Client: The target is a bacterial DUF6922 domain-containing protein: MQLSNTAFWDVDMAKMDEDQHADFIIARVFQYGLMSDIKAVIKHYDAQTINQALKNYRGLNRQTVNFAKVLGYL

The starting antibody Fv is: VH: EVKLEESGAELVRPGASVTLSCAASGYSFTDHAIHWVKQPPVGGLEWIGTLSPSTGNTAYNQNFKGRATLTADKSSSTAYMELRSLTSEDSAVYYCTRPELLRVGSHYTPALAYWGQGTSVTVSS VL: DIQMTQSPSSLSASLGGKVTITCQSSQDVNLHLGWYQHKPGKGPRLLIHYADRLAPDIPSRFSGSGSGRDYSFSISNLEPEDTATYYCLQNDKPPLTFGAGTKLELK

Co-folded model of the target and the binder:
Amino acid sequence: MQLSNTAFWDVDMAKMDEDQHADFIIARVFQYGLMSDIKAVIKHYDAQTINQALKNYRGLNRQTVNFAKVLGYL
Amino acid sequence: EVKLEESGAELVRPGASVTLSCAASGYSFTDHAIHWVKQPPVGGLEWIGTLSPSTGNTAYNQNFKGRATLTADKSSSTAYMELRSLTSEDSAVYYCTRPELLRVGSHYTPALAYWGQGTSVTVSS
Amino acid sequence: DIQMTQSPSSLSASLGGKVTITCQSSQDVNLHLGWYQHKPGKGPRLLIHYADRLAPDIPSRFSGSGSGRDYSFSISNLEPEDTATYYCLQNDKPPLTFGAGTKLELK
């Protein structure tokens, strides 16, 4: 999965584990990612994984929650 | 043990440039970003920017854009910050710091967990 | 840029007591708020991350709370080593921004 660094300004992407850090990756991309990053995440993870990640992440802003609801992940 | 070892104190003239170094050990240098933070003698801490050693990507505080340059040398596991056009307001202690993904319930969030001891820069007219 | 208004700027307290420091952000930082201890000659020390989570190896007498734009940090059972300057930091959006700091002195 290839992502831009737009949502990951404060960490190095090289050591992010797509499984261990799935919740962080999904939340950051939905909140701050480019549309291409969002498409890559949706392609890589199944809907249950995306739902679990966004449901459990306390720090989502309101715009991101609304966006995820429109897409059917929340 | 993660360690960030910063270069020694600098005394510089106004208008000059300085390059500070941050040597990393105890982890794989290309796996984590390096951030730089300014601590003036009075006032609060100010974030300067971040560098990804693996990609060379940077992000800067607008207050330092065009004056600060963040680089890294993978072979020596060392991050560098160059500050140009120094004024007395640049007299400060400068820290390098590394984030950590810390667990919060079932997920992770980043925090600046590891810090160097700081490098004192004095700009005297 | 998100401005962090930290108060008070300084305070004095007695050993064994409790102090509370506040930070207000100019916009929601969505729990992406940390608290740091800073002593001269050393790098800052992470105490609290994600508004209310203790960093590794930090005693539970340090605590954080808050949400949205309003955050608080407390130290209970004050010890002599707690003499330091304390900062909040938001990491919700770049540029990362700190509060102006609170200088704590113990009598």
């Amino acid at each position: 999965m290839q992502l831009s660094n737009t949502a990951f300004w404060d960490v190095d992407m090289a050591k992010m584990d797509e499984d261990q850090h799935a919740d962080f990756i999904i939340a950051r991309v939905f909140q701050y990612g480019l549309m291409s990053d969002i498409k890559a995440v949706i392609k890589h993870y199944d809907a249950q994984t995306i739902n679990q990640a966004l449901k459990n992440y306390r720090g989502l802003n309101r715009q991101t929650v609304n966006f995820a609801k429109v897409l059917g992940y929340l | 043990e993660v360690k960030l070892e910063e270069s020694g104190a600098e005394l510089v003239r106004p208008g000059a440039s300085v390059t500070l170094s941050c040597a990393a050990s105890g982890y794989s240098f290309t796996d984590h970003a390096i951030h730089w933070v300014k601590q003036p003698p009075v006032g609060g801490l100010e974030w300067i920017g971040t560098l990804s050693p693996s990609t060379g990507n940077t992000a800067y505080n607008q207050n330092f854009k065009g004056r600060a340059t963040l680089t890294a040398d993978k072979s020596s596991s060392t991050a560098y910050m160059e500050l140009r056009s120094l004024t007395s307001e640049d007299s400060a202690v400068y820290y390098c710091t590394r984030p950590e993904l810390l667990r919060v319930g079932s997920h992770y969030t980043p925090a600046l967990a590891y810090w160097g001891q700081g490098t004192s820069v004095t700009v005297s007219s | 840029d998100i401005q962090m208004t930290q108060s008070p700027s300084s305070l004095s307290a007695s050993l064994g007591g409790k102090v509370t420091i506040t930070c207000q952000s100019s916009q929601d930082v969505n729990l992406h708020l940390g608290w740091y201890q800073h002593k001269p000659g050393k790098g800052p020390r992470l105490l609290i991350h994600y508004a209310d989570r203790l960093a590794p190896d930090i005693p539970s007498r340090f605590s954080g709370s808050g949400s949205g734009r309003d955050y608080s940090f407390s130290i209970s059972n004050l010890e002599p080593e707690d003499t330091a300057t304390y900062y909040c930091l938001q990491n919700d959006k770049p540029p990362l921004t700190f509060g102006a700091g609170t200088k704590l002195e113990l009598k």

Consultant: All structures and outcomes here come from a prediction model, and real binding may differ.

Client: Numbering each chain sequentially, what does VH L101V + Y108A do?

Consultant: Computed binding goes down. In CDR-H3, L101 packs against target V11, H21 and F24, while Y108 contacts target Q20 and H21 and hydrogen-bonds to Q20. With both shortened, the complex cannot be placed reliably, so neither mutation can be singled out.

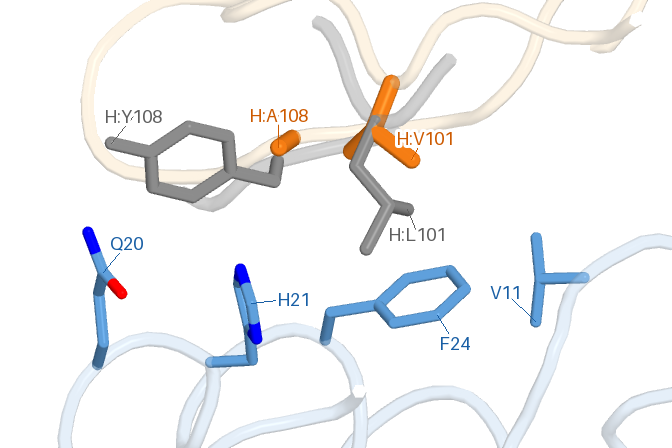
VH L101V + Y108A near target V11, Q20, H21 and F24, with old side chains gray, new ones orange and target residues blue. Only one of the repeated predictions is pictured each time, with dashes for its possible hydrogen bonds; the discussion ignores those that don't recur across predictions.

Client: What about VL D92I?

Consultant: Computed binding is essentially unchanged, so the baseline stays. This CDR-L3 residue loses its side-chain hydrogen bond to target Y32 but keeps the one from its backbone, which may be enough here.

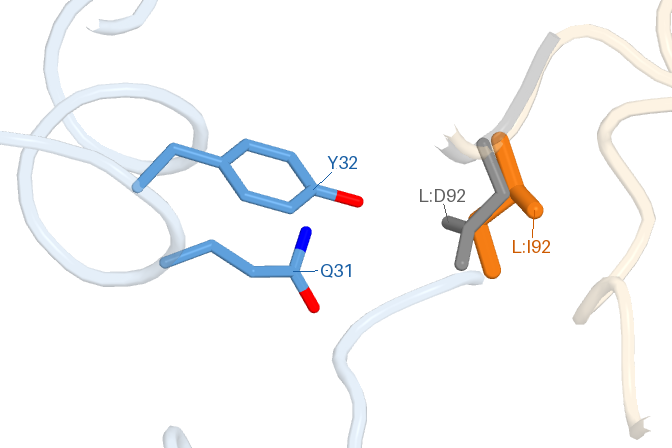
VL D92I beside target Q31 and Y32.

Client: And VH L101F?

Consultant: This variant is predicted to bind better and becomes the baseline. Phenylalanine meets the same target residues, V11, H21 and F24, and its broader ring probably fills this largely nonpolar patch more fully. The gain comes despite VH Y108 losing its hydrogen bond to target Q20.

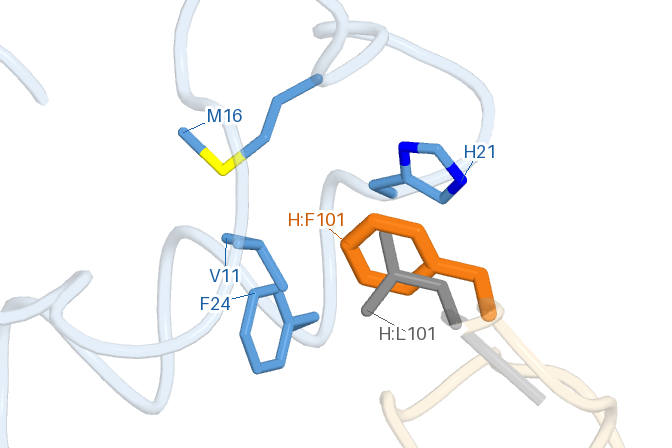
VH L101F among target V11, M16, H21 and F24.

Client: How does VH P99L + VL D92E fare?

Consultant: Computed binding goes up, and both are carried forward. In CDR-H3, P99 only grazes target D10, whereas leucine rests against D10 and V11. VL E92 keeps both hydrogen bonds to target Y32. The added packing is a plausible cause, but the two mutations arrive together.

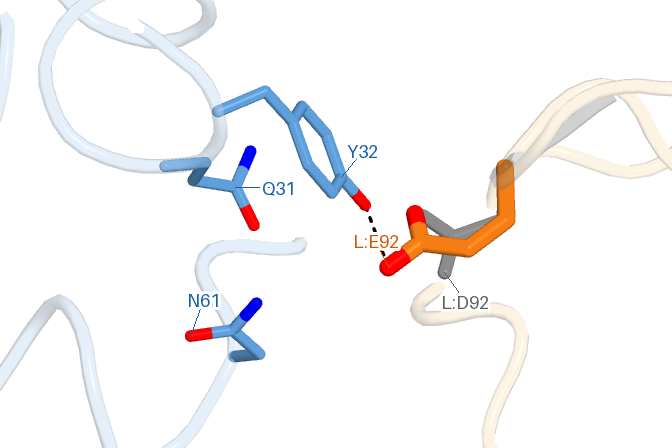
VL D92E near target Q31, Y32 and N61.

Client: What happens with VH D31E?

Consultant: It is computed to be about neutral and is not kept. Either acid at this CDR-H1 position forms a salt bridge with target K15. The longer glutamate also packs against that lysine, without evident benefit.

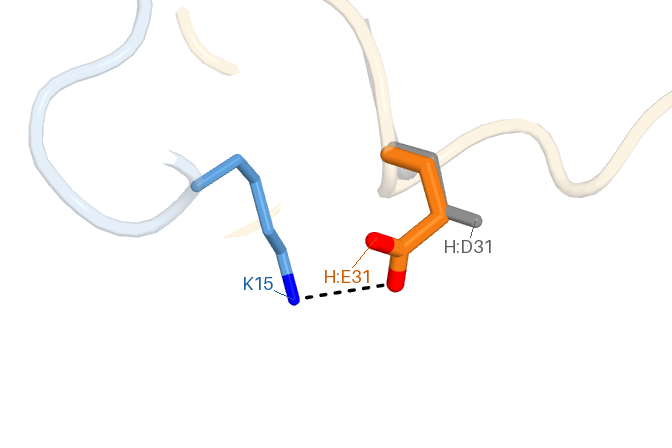
VH D31E beside target K15.

Client: And VL K93H?

Consultant: That is computed to be unfavorable. The CDR-L3 lysine lies against target Y32, while histidine makes only glancing contact with Y32 and W9. VL N30 and H32 also lose their packing on target Y57, G59 and N61, suggesting that the disturbance spreads into CDR-L1.

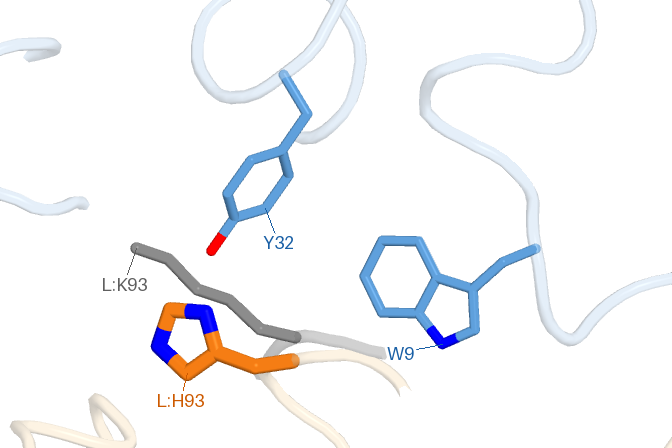
VL K93H near target W9 and Y32.

Client: What about VH D31E + VL E92D?

Consultant: The pair is predicted to bind better, giving a new baseline. VH E31 again adds packing to its salt bridge with target K15, and the restored VL D92 makes the same hydrogen bonds to target Y32 as glutamate. Since D31E alone is neutral, the shorter acid at VL 92 seems preferred in this setting, though the contacts do not show why.

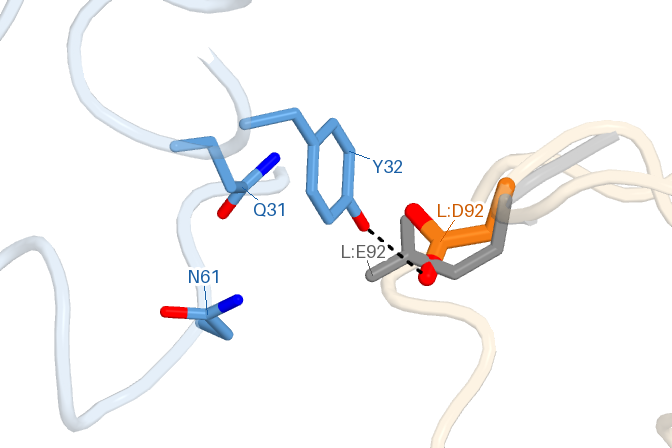
VL E92D near target Q31, Y32 and N61.

Client: How does VL K93L do?

Consultant: Computed binding drops, although leucine still packs against target Y32. Taken with the histidine result, this suggests that lysine's reach or charged tip matters beyond simple contact.

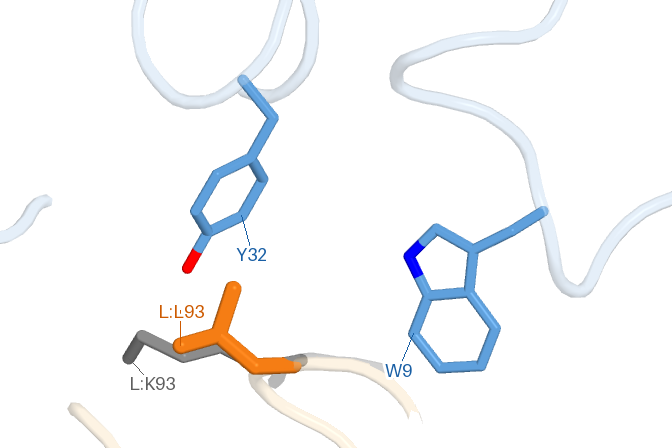
VL K93L near target W9 and Y32.

Client: And VH A33N?

Consultant: It is predicted to bind worse. The CDR-H1 alanine only brushes target D10, V11 and D12. Asparagine hydrogen-bonds to the backbone of D10 and D12 and packs against V11 and D12, so the contacts do not explain the loss. Burying a polar amide may cost more than those bonds return.

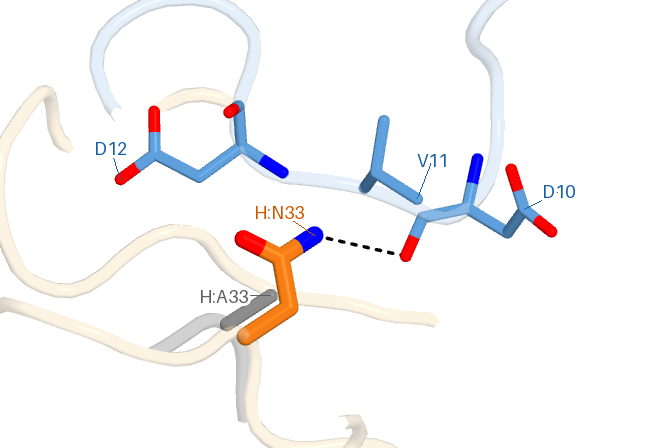
VH A33N against target D10, V11 and D12.

Client: What does VH F101V + VL D52Q do?

Consultant: Computed binding falls sharply. Valine loses target H21 and F24 and hardly reaches V11. In CDR-L2, neutral glutamine gives up the salt bridge from D52 to target R58, and the bridge from VH E31 to target K15 also disappears. Either mutation, or both, could be responsible.

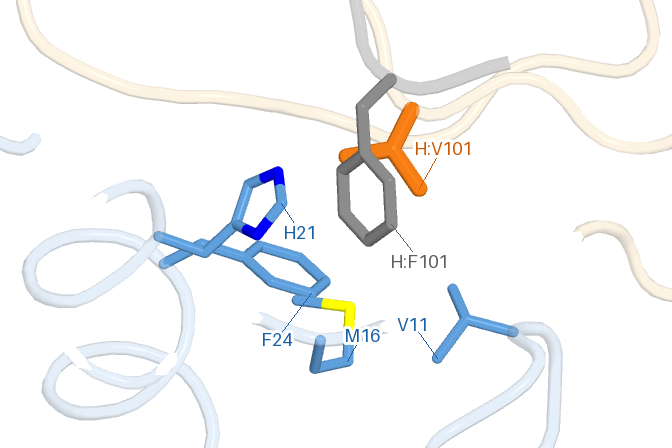
VH F101V near target V11, M16, H21 and F24.

Client: What about VL L96A?

Consultant: This mutation is computed to be favorable and joins the baseline. The CDR-L3 leucine scarcely contacts target W9, yet the smaller alanine packs against it, as framework residue VH W47 now does. Removing bulk probably lets the tryptophan settle between the two chains. VL D92 also gains packing on target Y32.

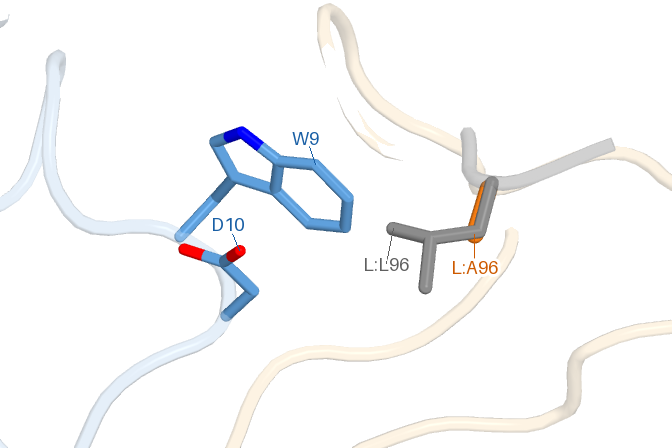
VL L96A beside target W9 and D10.

Client: And VH P110W?

Consultant: The variant is predicted to bind far worse. The CDR-H3 proline sits against target V11 and F24. Tryptophan keeps V11 and gains a hydrogen bond to target D10, but leaves F24, while VH T109 and VL H32 lose their contacts with target Y57. Swapping a compact, rigid residue for a bulky one may distort the loop.

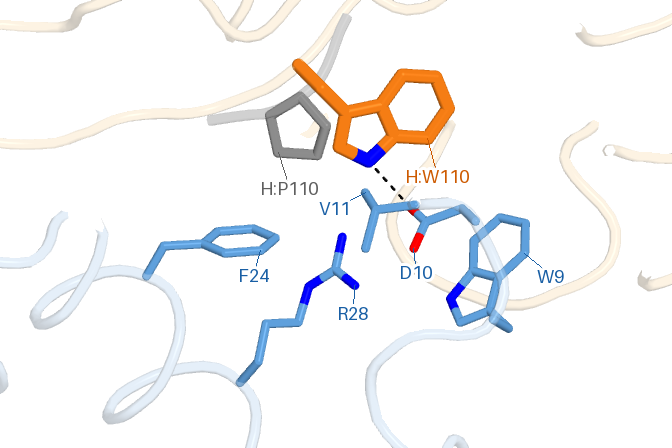
VH P110W among target W9, D10, V11, F24 and R28.

Client: How does VH H35W + VL D92G fare?

Consultant: Computed binding goes down steeply. In CDR-H1, tryptophan preserves histidine's packing and hydrogen bond to the backbone of target D10. Glycine loses the hydrogen bond and packing on target Y32, and contacts with target Y57 weaken too. Crowding by tryptophan could also contribute, so the blame cannot be divided.

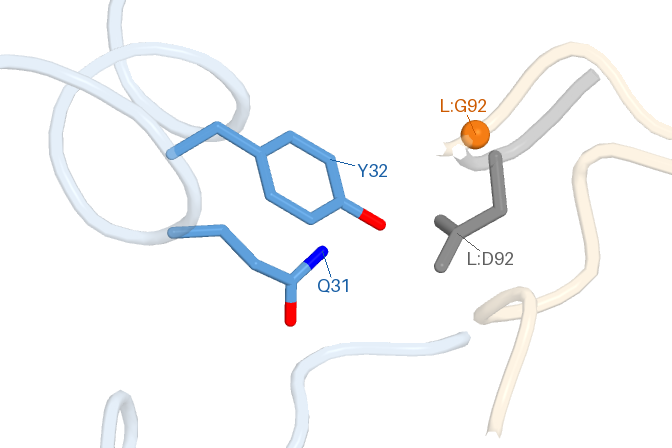
VL D92G near target Q31 and Y32.

Client: And VL D92L alone?

Consultant: It is computed to be strongly unfavorable. Leucine packs on target Y32 but makes no hydrogen bond to it, and VL contacts with target G59 and N61 are lost. Isoleucine, tolerated on the starting design, retains a backbone bond to Y32. This baseline has only the side-chain bond, so what may matter is keeping at least one.

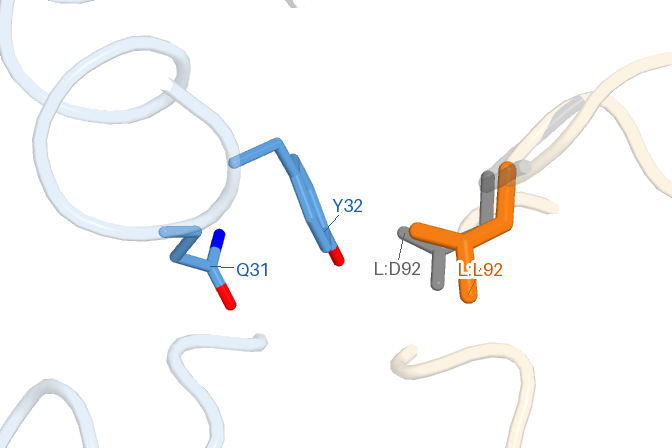
VL D92L beside target Q31 and Y32.

Client: What happens with VH A33W + VL D92W?

Consultant: The predicted binding is much worse, and no dependable pose emerges. Tryptophans replace a small alanine near target D10 and D12 and the aspartate bonded to target Y32. Crowding at either site is plausible, but there are no reliable contacts to judge from.

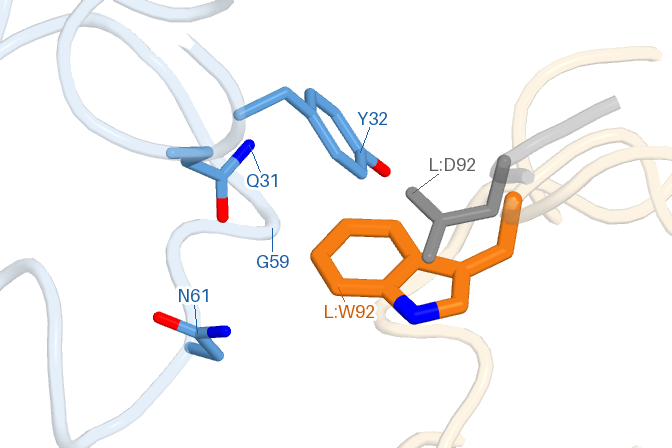
VL D92W near target Q31, Y32, G59 and N61.

Client: What about VH Y108S + VL R53E?

Consultant: Computed binding holds about level, and the baseline stays. Serine gives up tyrosine's packing on target Q20 and H21. In CDR-L2, glutamate turns a like-charge encounter with target R58 into a salt bridge. A loss and a gain may cancel, or both may be small.

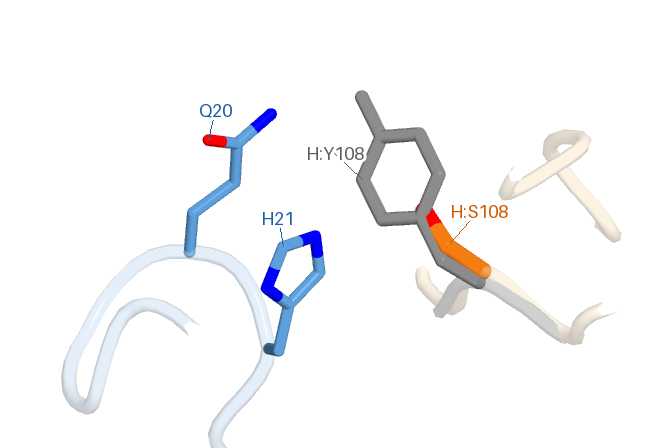
VH Y108S near target Q20 and H21.

Client: Which design is best overall?

Consultant: The one carrying VH D31E + P99L + L101F and VL L96A. It is predicted to bind far better than the start, with a confidently modelled interface: VH: EVKLEESGAELVRPGASVTLSCAASGYSFTEHAIHWVKQPPVGGLEWIGTLSPSTGNTAYNQNFKGRATLTADKSSSTAYMELRSLTSEDSAVYYCTRLEFLRVGSHYTPALAYWGQGTSVTVSS VL: DIQMTQSPSSLSASLGGKVTITCQSSQDVNLHLGWYQHKPGKGPRLLIHYADRLAPDIPSRFSGSGSGRDYSFSISNLEPEDTATYYCLQNDKPPATFGAGTKLELK

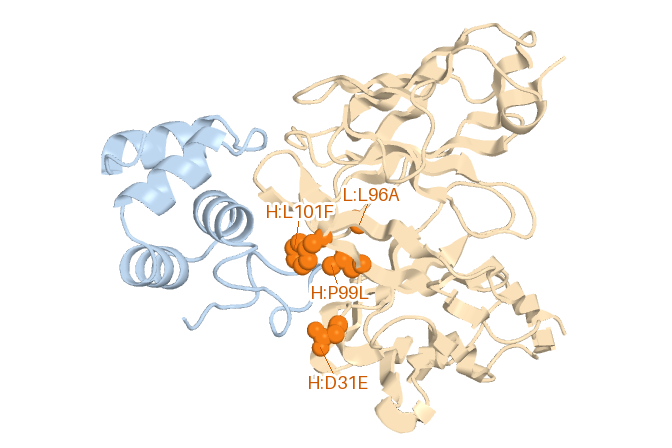
The whole final complex, with the target pale blue, the binder pale orange and side chains that differ from the start as orange spheres.

Client: So what does this target want from a binder?

Consultant: The predictions favor an aromatic ring at VH 101 against target V11, H21 and F24, and a small side chain at VL 96, leaving room for target W9. Target V11 also meets proline at VH 110 and leucine at VH 99, though that leucine's own contribution is not isolated. At target Y32, they favor aspartate at VL 92 and lysine at VL 93, both of which pack and hydrogen-bond in the final model.

Around this core, the modelled interface pairs acids at VH 31 and VL 52 with target K15 and R58. VH H35 and S52 hydrogen-bond to target D10 and D12, and VL H32 and Y50 to the target loop from Y57 to G59.

The predictions argue against tryptophan at VH 110, asparagine at VH 33, histidine or leucine at VL 93, and losing every hydrogen bond from VL 92 to target Y32. Valine at VH 101 and tryptophan at VH 33 or 35 are suspect, but appear only in paired mutations. Extra contacts alone do not reliably raise computed binding; side chains that fit the available space seem to matter more.